Researcher: How does the starting antibody Fv sit on its target, a type II toxin-antitoxin system HicA family toxin?

Target: MGQRLPPVKWKELVKKLQQFGFSGPFIGGRHPYMVKGNLVLTIPNPHKGDIGIVLLLKILKQARINKDEWLNQ

Starting design: VH: QVQLVQSGAEVKKPGASVKLSCKASGFTFSDADFSWVRQAPGQGLEWMGEIIVLFDTANYAQKFQGRVTITADTSTSTAYMELSSLRSEDTAVYYCAREERILVNPRRGEAVYLMVSWGQGTLVTVSS VL: DIQMTQSPSSLSASVGDKVTITCHASQGVSSYLAWYQQKPGKAPKPLIYAASRLQSGVPSRFSGGGSGADYTLTISSLQPEDFATYYCQQLYSDPVTFGQGTKVEIK

Modelled complex:
């Protein structure tokens, strides 16, 4: 059902993205990134706080991850 | 087709501010990062800063810290750069550039940055 | 900040000549290095990324090499359309920095 996305820490985001088949994080050059096939996802580490709900939804869209699958794992 | 169309030339007096725009088309705006690079007459290229659009996070070269603000408006697919406290030394052509991370080893997921697409440039002249 | 120094600052060469431009970084940049061509009144155009990879649509007479702190751009047989200024750029760490440029003039 339409569960709300909770905010996540950067490390948690990375760990769950790995569960969805992303490789990384890669620390090559300027900003951290992760890769799945031809998809490259830049994920700068915020210095403060969580990755908020609005940003997380945008990340999931860019990563082509369904919101419900993300919540249910 | 990727396009970056910048706002027109500006003439400013010392102490004023200028805000330049860079309208993007031909790609998903929030997937991209944008840099601003300037070039004084007869001089080389100087990076001013960037915005990571997805994260709404701007990073600035220390030289411009406190005078430059880089923003993006996803509803209009437009990146902006504002430079305050203008001086004659700020007379330059200002470019926006779309950064892309390019896979160099797909098997290992290795990627590098490149400024793949550039706007046409905007001349800002600062004179008294 | 990583300082990028190009040599030479300018050169004159004839059509058909081999041209080599060098780029020295004040510290190693691990091949996070690009080369750009800029013609008068135009925006820079990418030529080389990752030190040695040719950007799409760039003629094969352009090549890049080097590692660590020292890199080269080579034009194997200079053509009239190669009259331009060339810049190296490190993308290893912020702030992103460019070399001062090398102006190539055709005799």
């Amino acid at each position: 059902m339409g569960q709300r996305l909770p905010p996540v820490k950067w490390k948690e985001l990375v760990k769950k993205l790995q569960q969805f088949g992303f490789s990384g994080p890669f620390i090559g050059g300027r900003h951290p990134y992760m890769v799945k096939g031809n998809l490259v996802l830049t994920i700068p580490n915020p210095h403060k706080g969580d990755i908020g709900i609005v940003l997380l939804l945008k990340i999931l869209k860019q990563a082509r991850i369904n919101k419900d699958e993300w919540l249910n794992q | 087709q990727v396009q970056l169309v910048q706002s027109g030339a500006e003439v400013k007096k010392p102490g004023a501010s200028v805000k330049l725009s860079c309208k993007a088309s031909g790609f998903t705006f929030s997937d991209a990062d944008f840099s601003w690079v300037r070039q004084a007459p007869g001089q080389g290229l100087e990076w001013m800063g960037e915005i990571i659009v997805l994260f709404d996070t701007a990073n600035y070269a220390q030289k411009f810290q406190g005078r430059v603000t880089i923003t993006a408006d996803t509803s209009t697919s437009t990146a902006y750069m504002e430079l305050s406290s203008l001086r004659s030394e700020d007379t330059a052509v200002y470019y926006c550039a779309r950064e892309e991370r390019i896979l160099v080893n797909p098997r290992r997921g290795e990627a590098v940055y490149l400024m793949v697409s550039w706007g046409q440039g905007t001349l800002v002249t600062v004179s008294s | 900040d990583i300082q990028m120094t190009q040599s030479p600052s300018s050169l004159s060469a004839s059509v058909g000549d081999k041209v080599t431009i060098t780029c020295h970084a004040s510290q190693g940049v691990s091949s996070y290095l690009a080369w750009y061509q800029q013609k008068p009144g135009k925006a820079p155009k990418p030529l080389i990324y990752a030190a040695s990879r040719l950007q799409s649509g760039v003629p094969s007479r352009f090549s890049g090499g080097g590692s660590g702190a020292d890199y080269t751009l080579t034009i194997s047989s200079l053509q009239p359309e190669d009259f331009a200024t060339y810049y190296c750029q490190q993308l290893y760490s912020d702030p992103v920095t460019f070399g001062q440029g090398t102006k190539v003039e055709i005799k």

Modeller: Target R30 lies among HC E50, HC E99 and LC D94, forming salt bridges. The HC CDR3 loop runs along target Y33 and V40, while HC L54 and F55 lean on the target helix around I59. HC and LC are the heavy and light chains, each numbered sequentially. All structures and outcomes here are computed predictions, not measurements.

Researcher: What happens with HC E to Y at position 99 and G to M at position 109?

Modeller: The design ranks lower. In the parent, HC E99 pairs with target R30, and the HC G109 backbone hydrogen-bonds to target Y33. Losing the charge may matter, but the new pose is too uncertain to tell.

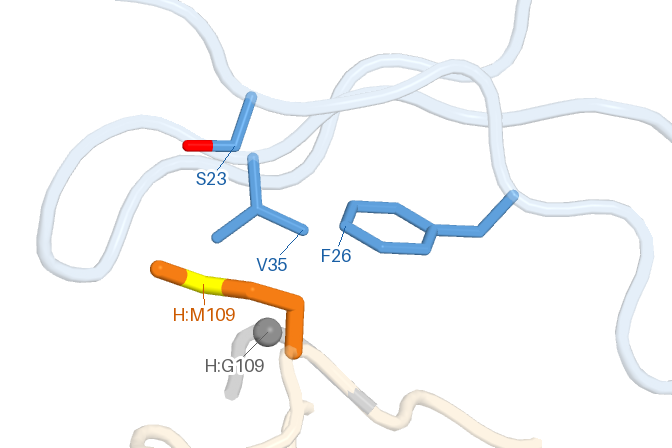
HC G to M at position 109 near target S23, F26 and V35, with the old side chain gray, the new orange and the target blue. The close-ups each come from a single predicted structure, whose polar contacts are dashed; the text counts only contacts that most of the models share.

Researcher: And HC F to Y at position 55 with R to Q at position 101?

Modeller: It underperforms badly in silico. The parent's HC F55 touches target I43, P44, L55 and I59, while HC R101 hydrogen-bonds to target T42 and the H31 backbone. No reliable pose emerges to show what replaces these contacts.

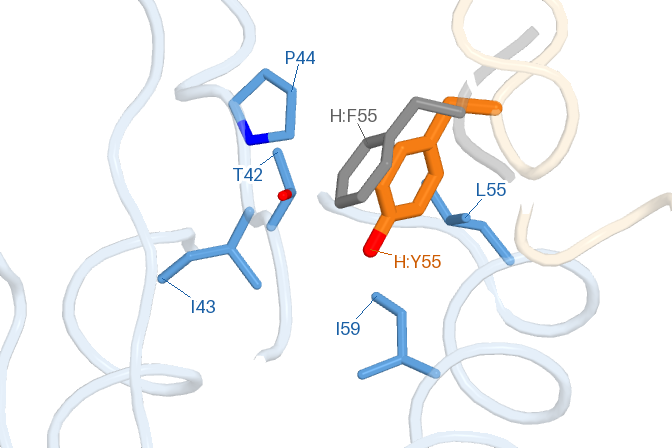
HC F to Y at position 55, overlaid on the parent's pose, near target I43, P44, L55 and I59.

Researcher: What about HC F to L at position 55, again with R to Q at position 101?

Modeller: The predicted effect is negative. The leucine keeps target P44 and L55 but loses I43 and I59; the glutamine keeps target V40 and T42 but loses H31 and Y33. Either loss could contribute.

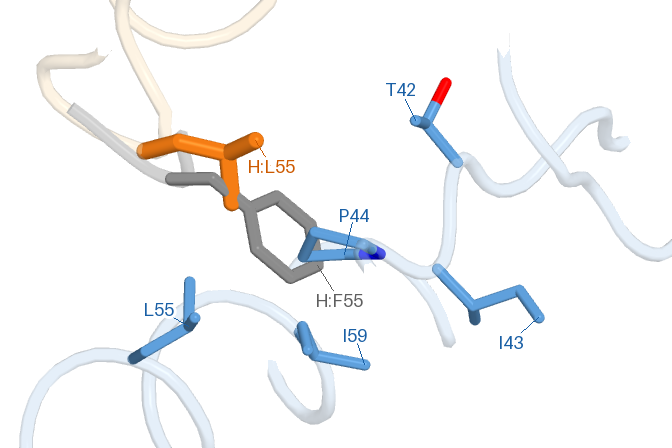
HC F to L at position 55, near target I43, P44, L55 and I59.

Researcher: And HC D to F at position 31 with F to Q at position 55?

Modeller: This design ranks higher and becomes the parent. HC F31 lies against target Q62, replacing a hydrogen bond, while HC Q55 retains only target P44 and L55. The new ring may outweigh the lost packing, but the edits come together.

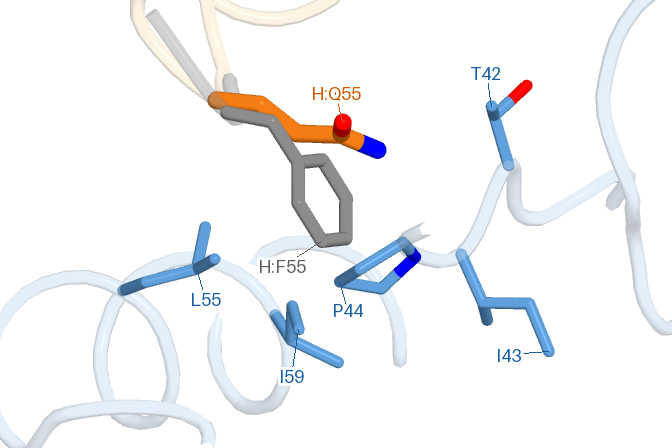
HC F to Q at position 55, near target I43, P44 and L55.

Researcher: How about HC P to K at position 106 with LC Y to N at position 32?

Modeller: The pair is predicted to strengthen binding, and both carry forward. HC K106 hydrogen-bonds to target N38, where proline had no lasting contact. LC N32 gives up only a glancing touch on target G28. The lysine's reach plausibly helps, though neither edit is isolated.

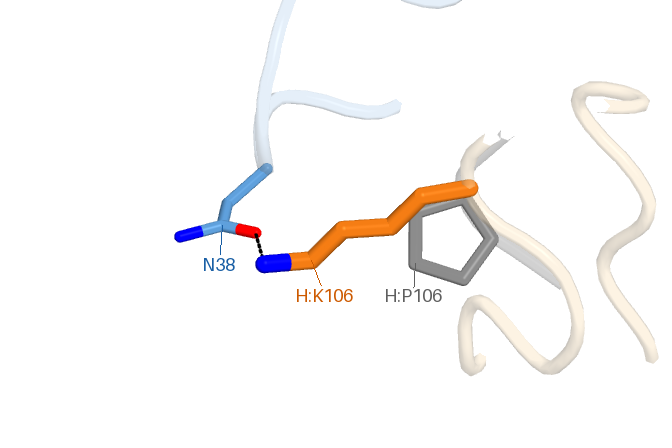
HC P to K at position 106, near target N38.

Researcher: What does HC Q to I at position 55 do?

Modeller: It ranks far lower. In this parent, HC Q55 hydrogen-bonds to the backbone of target I43. Isoleucine still meets target P44 and L55 but cannot make that bond, and HC L54 loses target I59. The polar tip therefore seems valuable.

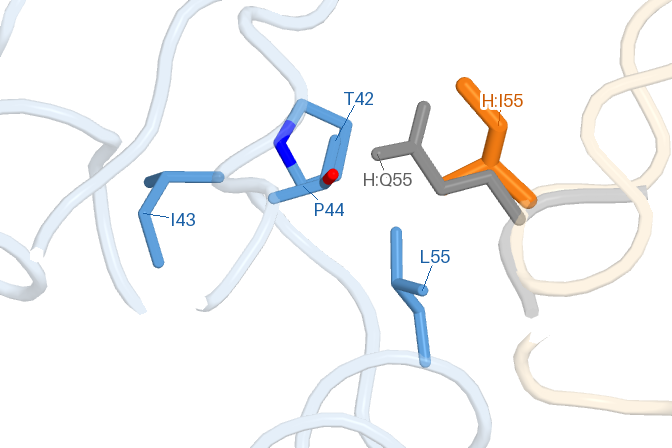
HC Q to I at position 55, near target I43, P44 and L55.

Researcher: And HC L to S at position 54 with LC L to M at position 91?

Modeller: The predicted effect is strongly negative. HC L54 rests against target K58 and I59, whereas serine only grazes that helix. LC M91 settles against target R30, but LC V96 loses its contact there. Lost hydrophobic packing is a plausible cause.

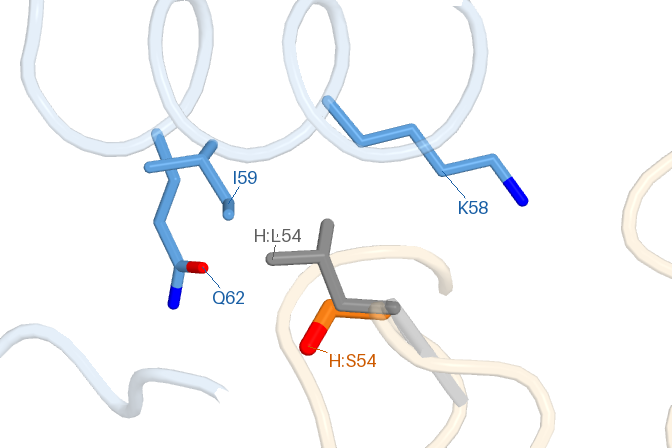
HC L to S at position 54, near target K58, I59 and Q62.

Researcher: What about LC Y to K at position 92?

Modeller: It ranks about level, so the parent stays. The backbone-to-backbone bond with target R30 persists, and lysine adds a hydrogen bond to the target G28 backbone, with no evident benefit.

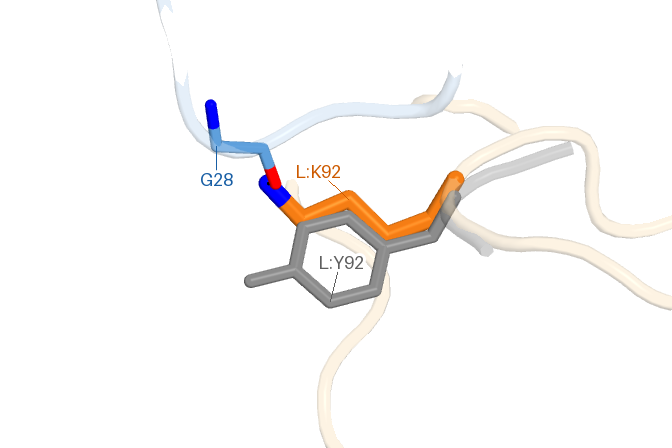
LC Y to K at position 92, near target G28.

Researcher: And HC G to L at position 109?

Modeller: The predicted effect is neutral, and glycine stays. Leucine preserves the backbone bond to target Y33 and adds contact with target F26 and V35, while HC E50 loses its packing against target H31. These changes may offset each other.

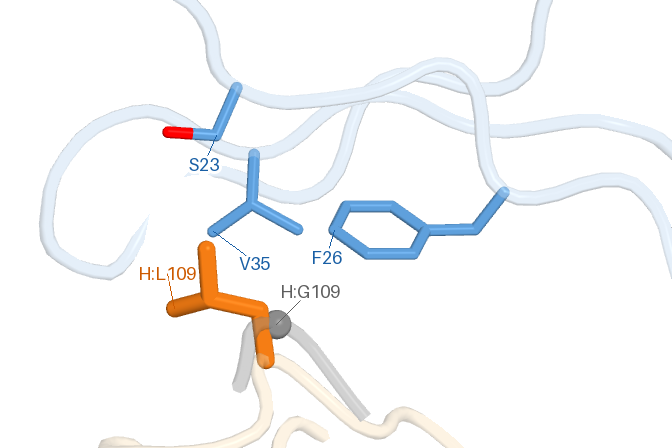
HC G to L at position 109, near target S23, F26 and V35.

Researcher: How does HC E to F at position 99 fare?

Modeller: It is predicted to weaken binding greatly. The ring lies against target R30 but cannot replace the salt bridge, suggesting that charge matters here. Elsewhere, HC Q55 loses its bond to target I43, and HC L54 shifts from target I59 to L55.

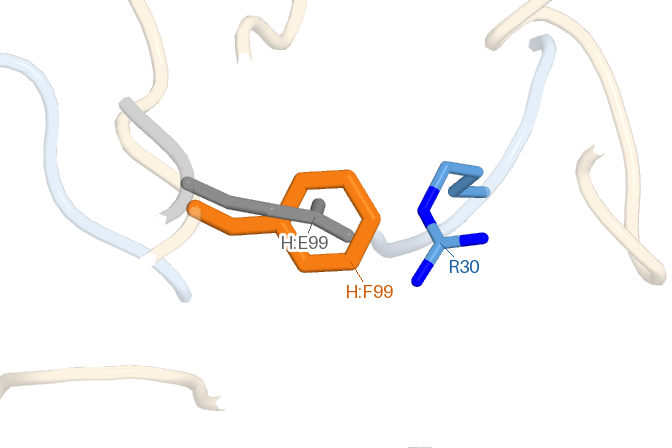
HC E to F at position 99, near target R30.

Researcher: And HC L to W at position 54 with LC V to D at position 96?

Modeller: This design ranks far below the parent. LC D96 trades packing on target R30 for a salt bridge. HC W54 spreads onto target T42 and L55, while HC Q55 loses target I43 and P44. Tryptophan may displace its neighbour, or the pocket may not suit another acid.

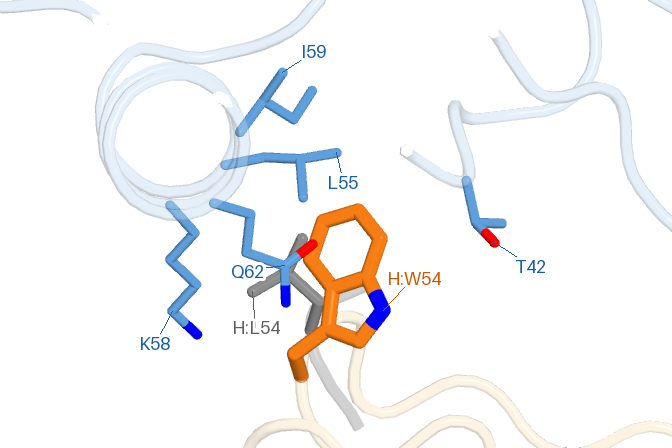
HC L to W at position 54, near target T42, L55, K58 and I59.

Researcher: What about HC R to H at position 101?

Modeller: It outperforms the parent in silico and replaces it. Histidine stays against target Y33 and V40 but drops arginine's hydrogen bonds to target H31 and T42. A compact ring may fit better, though the contacts alone don't explain the gain.

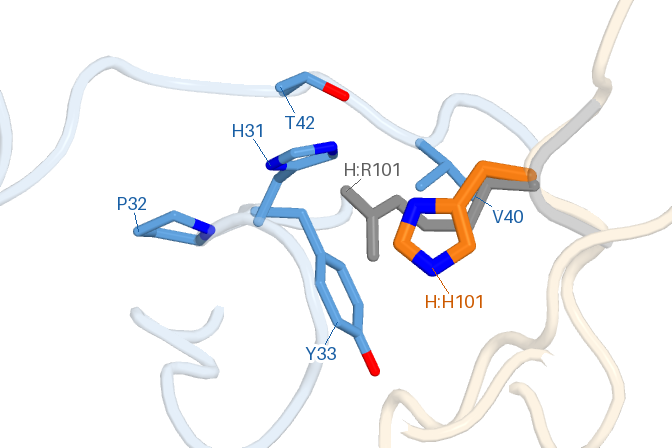
HC R to H at position 101, near target H31, Y33, V40 and T42.

Researcher: And HC F to D at position 31 with R to S at position 108?

Modeller: Binding is predicted to weaken sharply. The parent's HC F31 covers target K61 and Q62, whereas aspartate finds no stable partner, and HC Q55 loses its bond to target I43. Either residue at HC 108 merely brushes target F26, so the missing ring is the likelier cause.

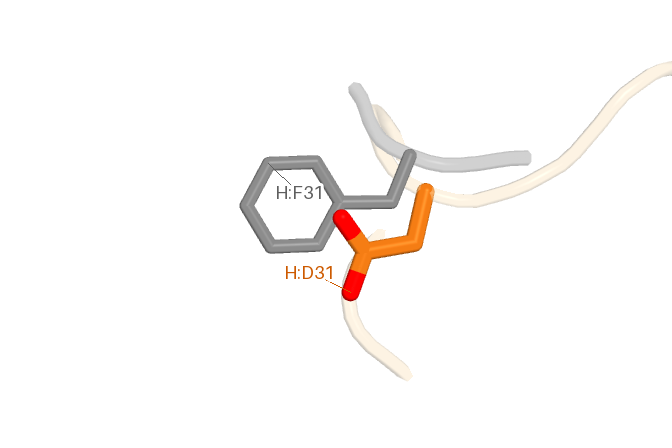
HC F to D at position 31, with the parent overlaid on the new pose and no target residue close enough to draw.

Researcher: What does HC G to D at position 109 do?

Modeller: It underperforms in silico. Aspartate keeps the backbone bond to target Y33, adds a hydrogen bond to S23 and touches F26 and V35, while HC Q55 loses target P44. Since leucine is tolerated, the cost may come from placing charge against hydrophobic residues.

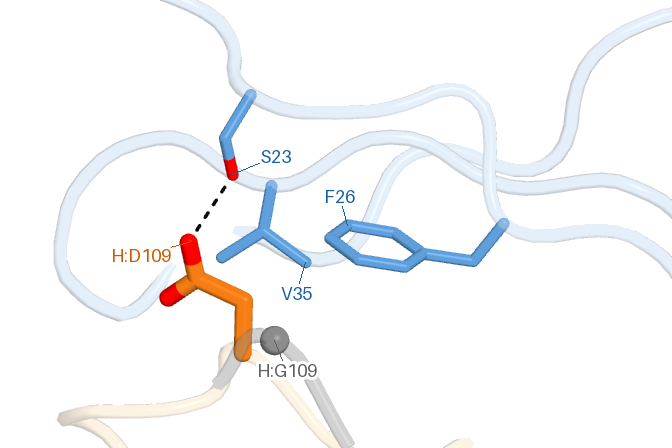
HC G to D at position 109, near target S23, F26 and V35.

Researcher: And HC L to W at position 54 with E to Y at position 110?

Modeller: The design ranks much lower. Tryptophan keeps target I59 and exchanges K58 for T42, L55 and Q62, while HC 110 only skims target Y33 either way. These contacts don't explain the drop, though both designs containing HC W54 fare poorly.

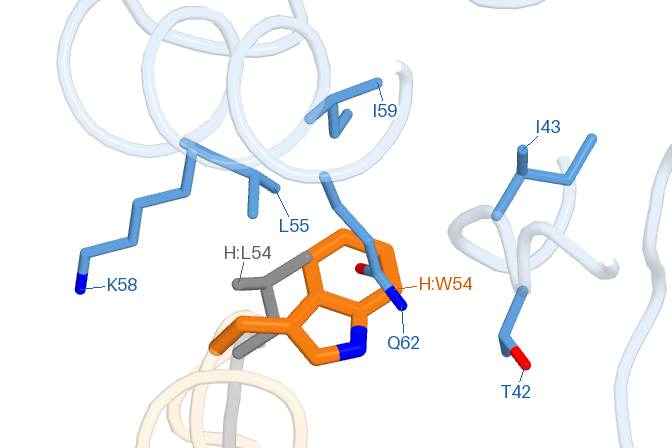
HC L to W at position 54, near target T42, L55, I59 and Q62.

Researcher: Which design is best overall?

Modeller: The one carrying HC F31, Q55, H101 and K106 with LC N32. It ranks far above the start, with a confidently predicted interface.

Final design: VH: QVQLVQSGAEVKKPGASVKLSCKASGFTFSFADFSWVRQAPGQGLEWMGEIIVLQDTANYAQKFQGRVTITADTSTSTAYMELSSLRSEDTAVYYCAREEHILVNKRRGEAVYLMVSWGQGTLVTVSS VL: DIQMTQSPSSLSASVGDKVTITCHASQGVSSNLAWYQQKPGKAPKPLIYAASRLQSGVPSRFSGGGSGADYTLTISSLQPEDFATYYCQQLYSDPVTFGQGTKVEIK

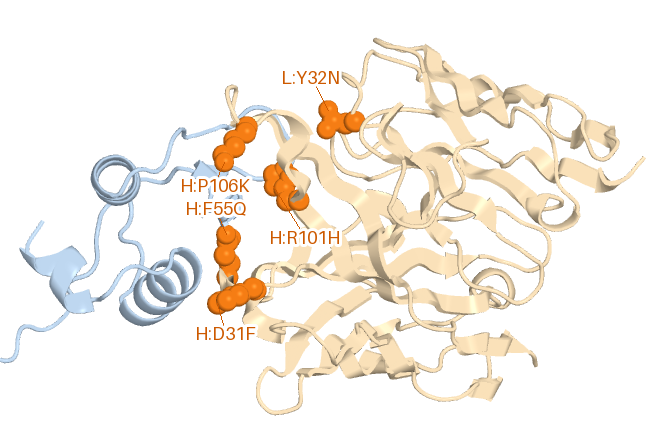
The final complex, with the target pale blue, the binder pale orange and side chains that differ from the start as orange spheres.

Researcher: What does this target want from a binder?

Modeller: The predictions favor acids at HC 50, HC 99 and LC 94 around target R30, flanked by HC Y113 and LC V96. Along the target helix, they favor an aromatic ring at HC 31 and a medium-sized hydrophobic residue at HC 54, with glutamine at HC 55 reaching the nearby target I43 backbone. Target Y33, V35 and V40 suit packing from HC H101 and L103, with backbone bonds from HC 109 and 111 to Y33; HC K106 ends up against target G37.

They disfavor replacing the acid at HC 99 with a ring, isoleucine at HC 55 and aspartate at HC 109. On the weaker evidence of paired edits, they also disfavor serine or tryptophan at HC 54. Extra contacts alone do not reliably raise a design's rank.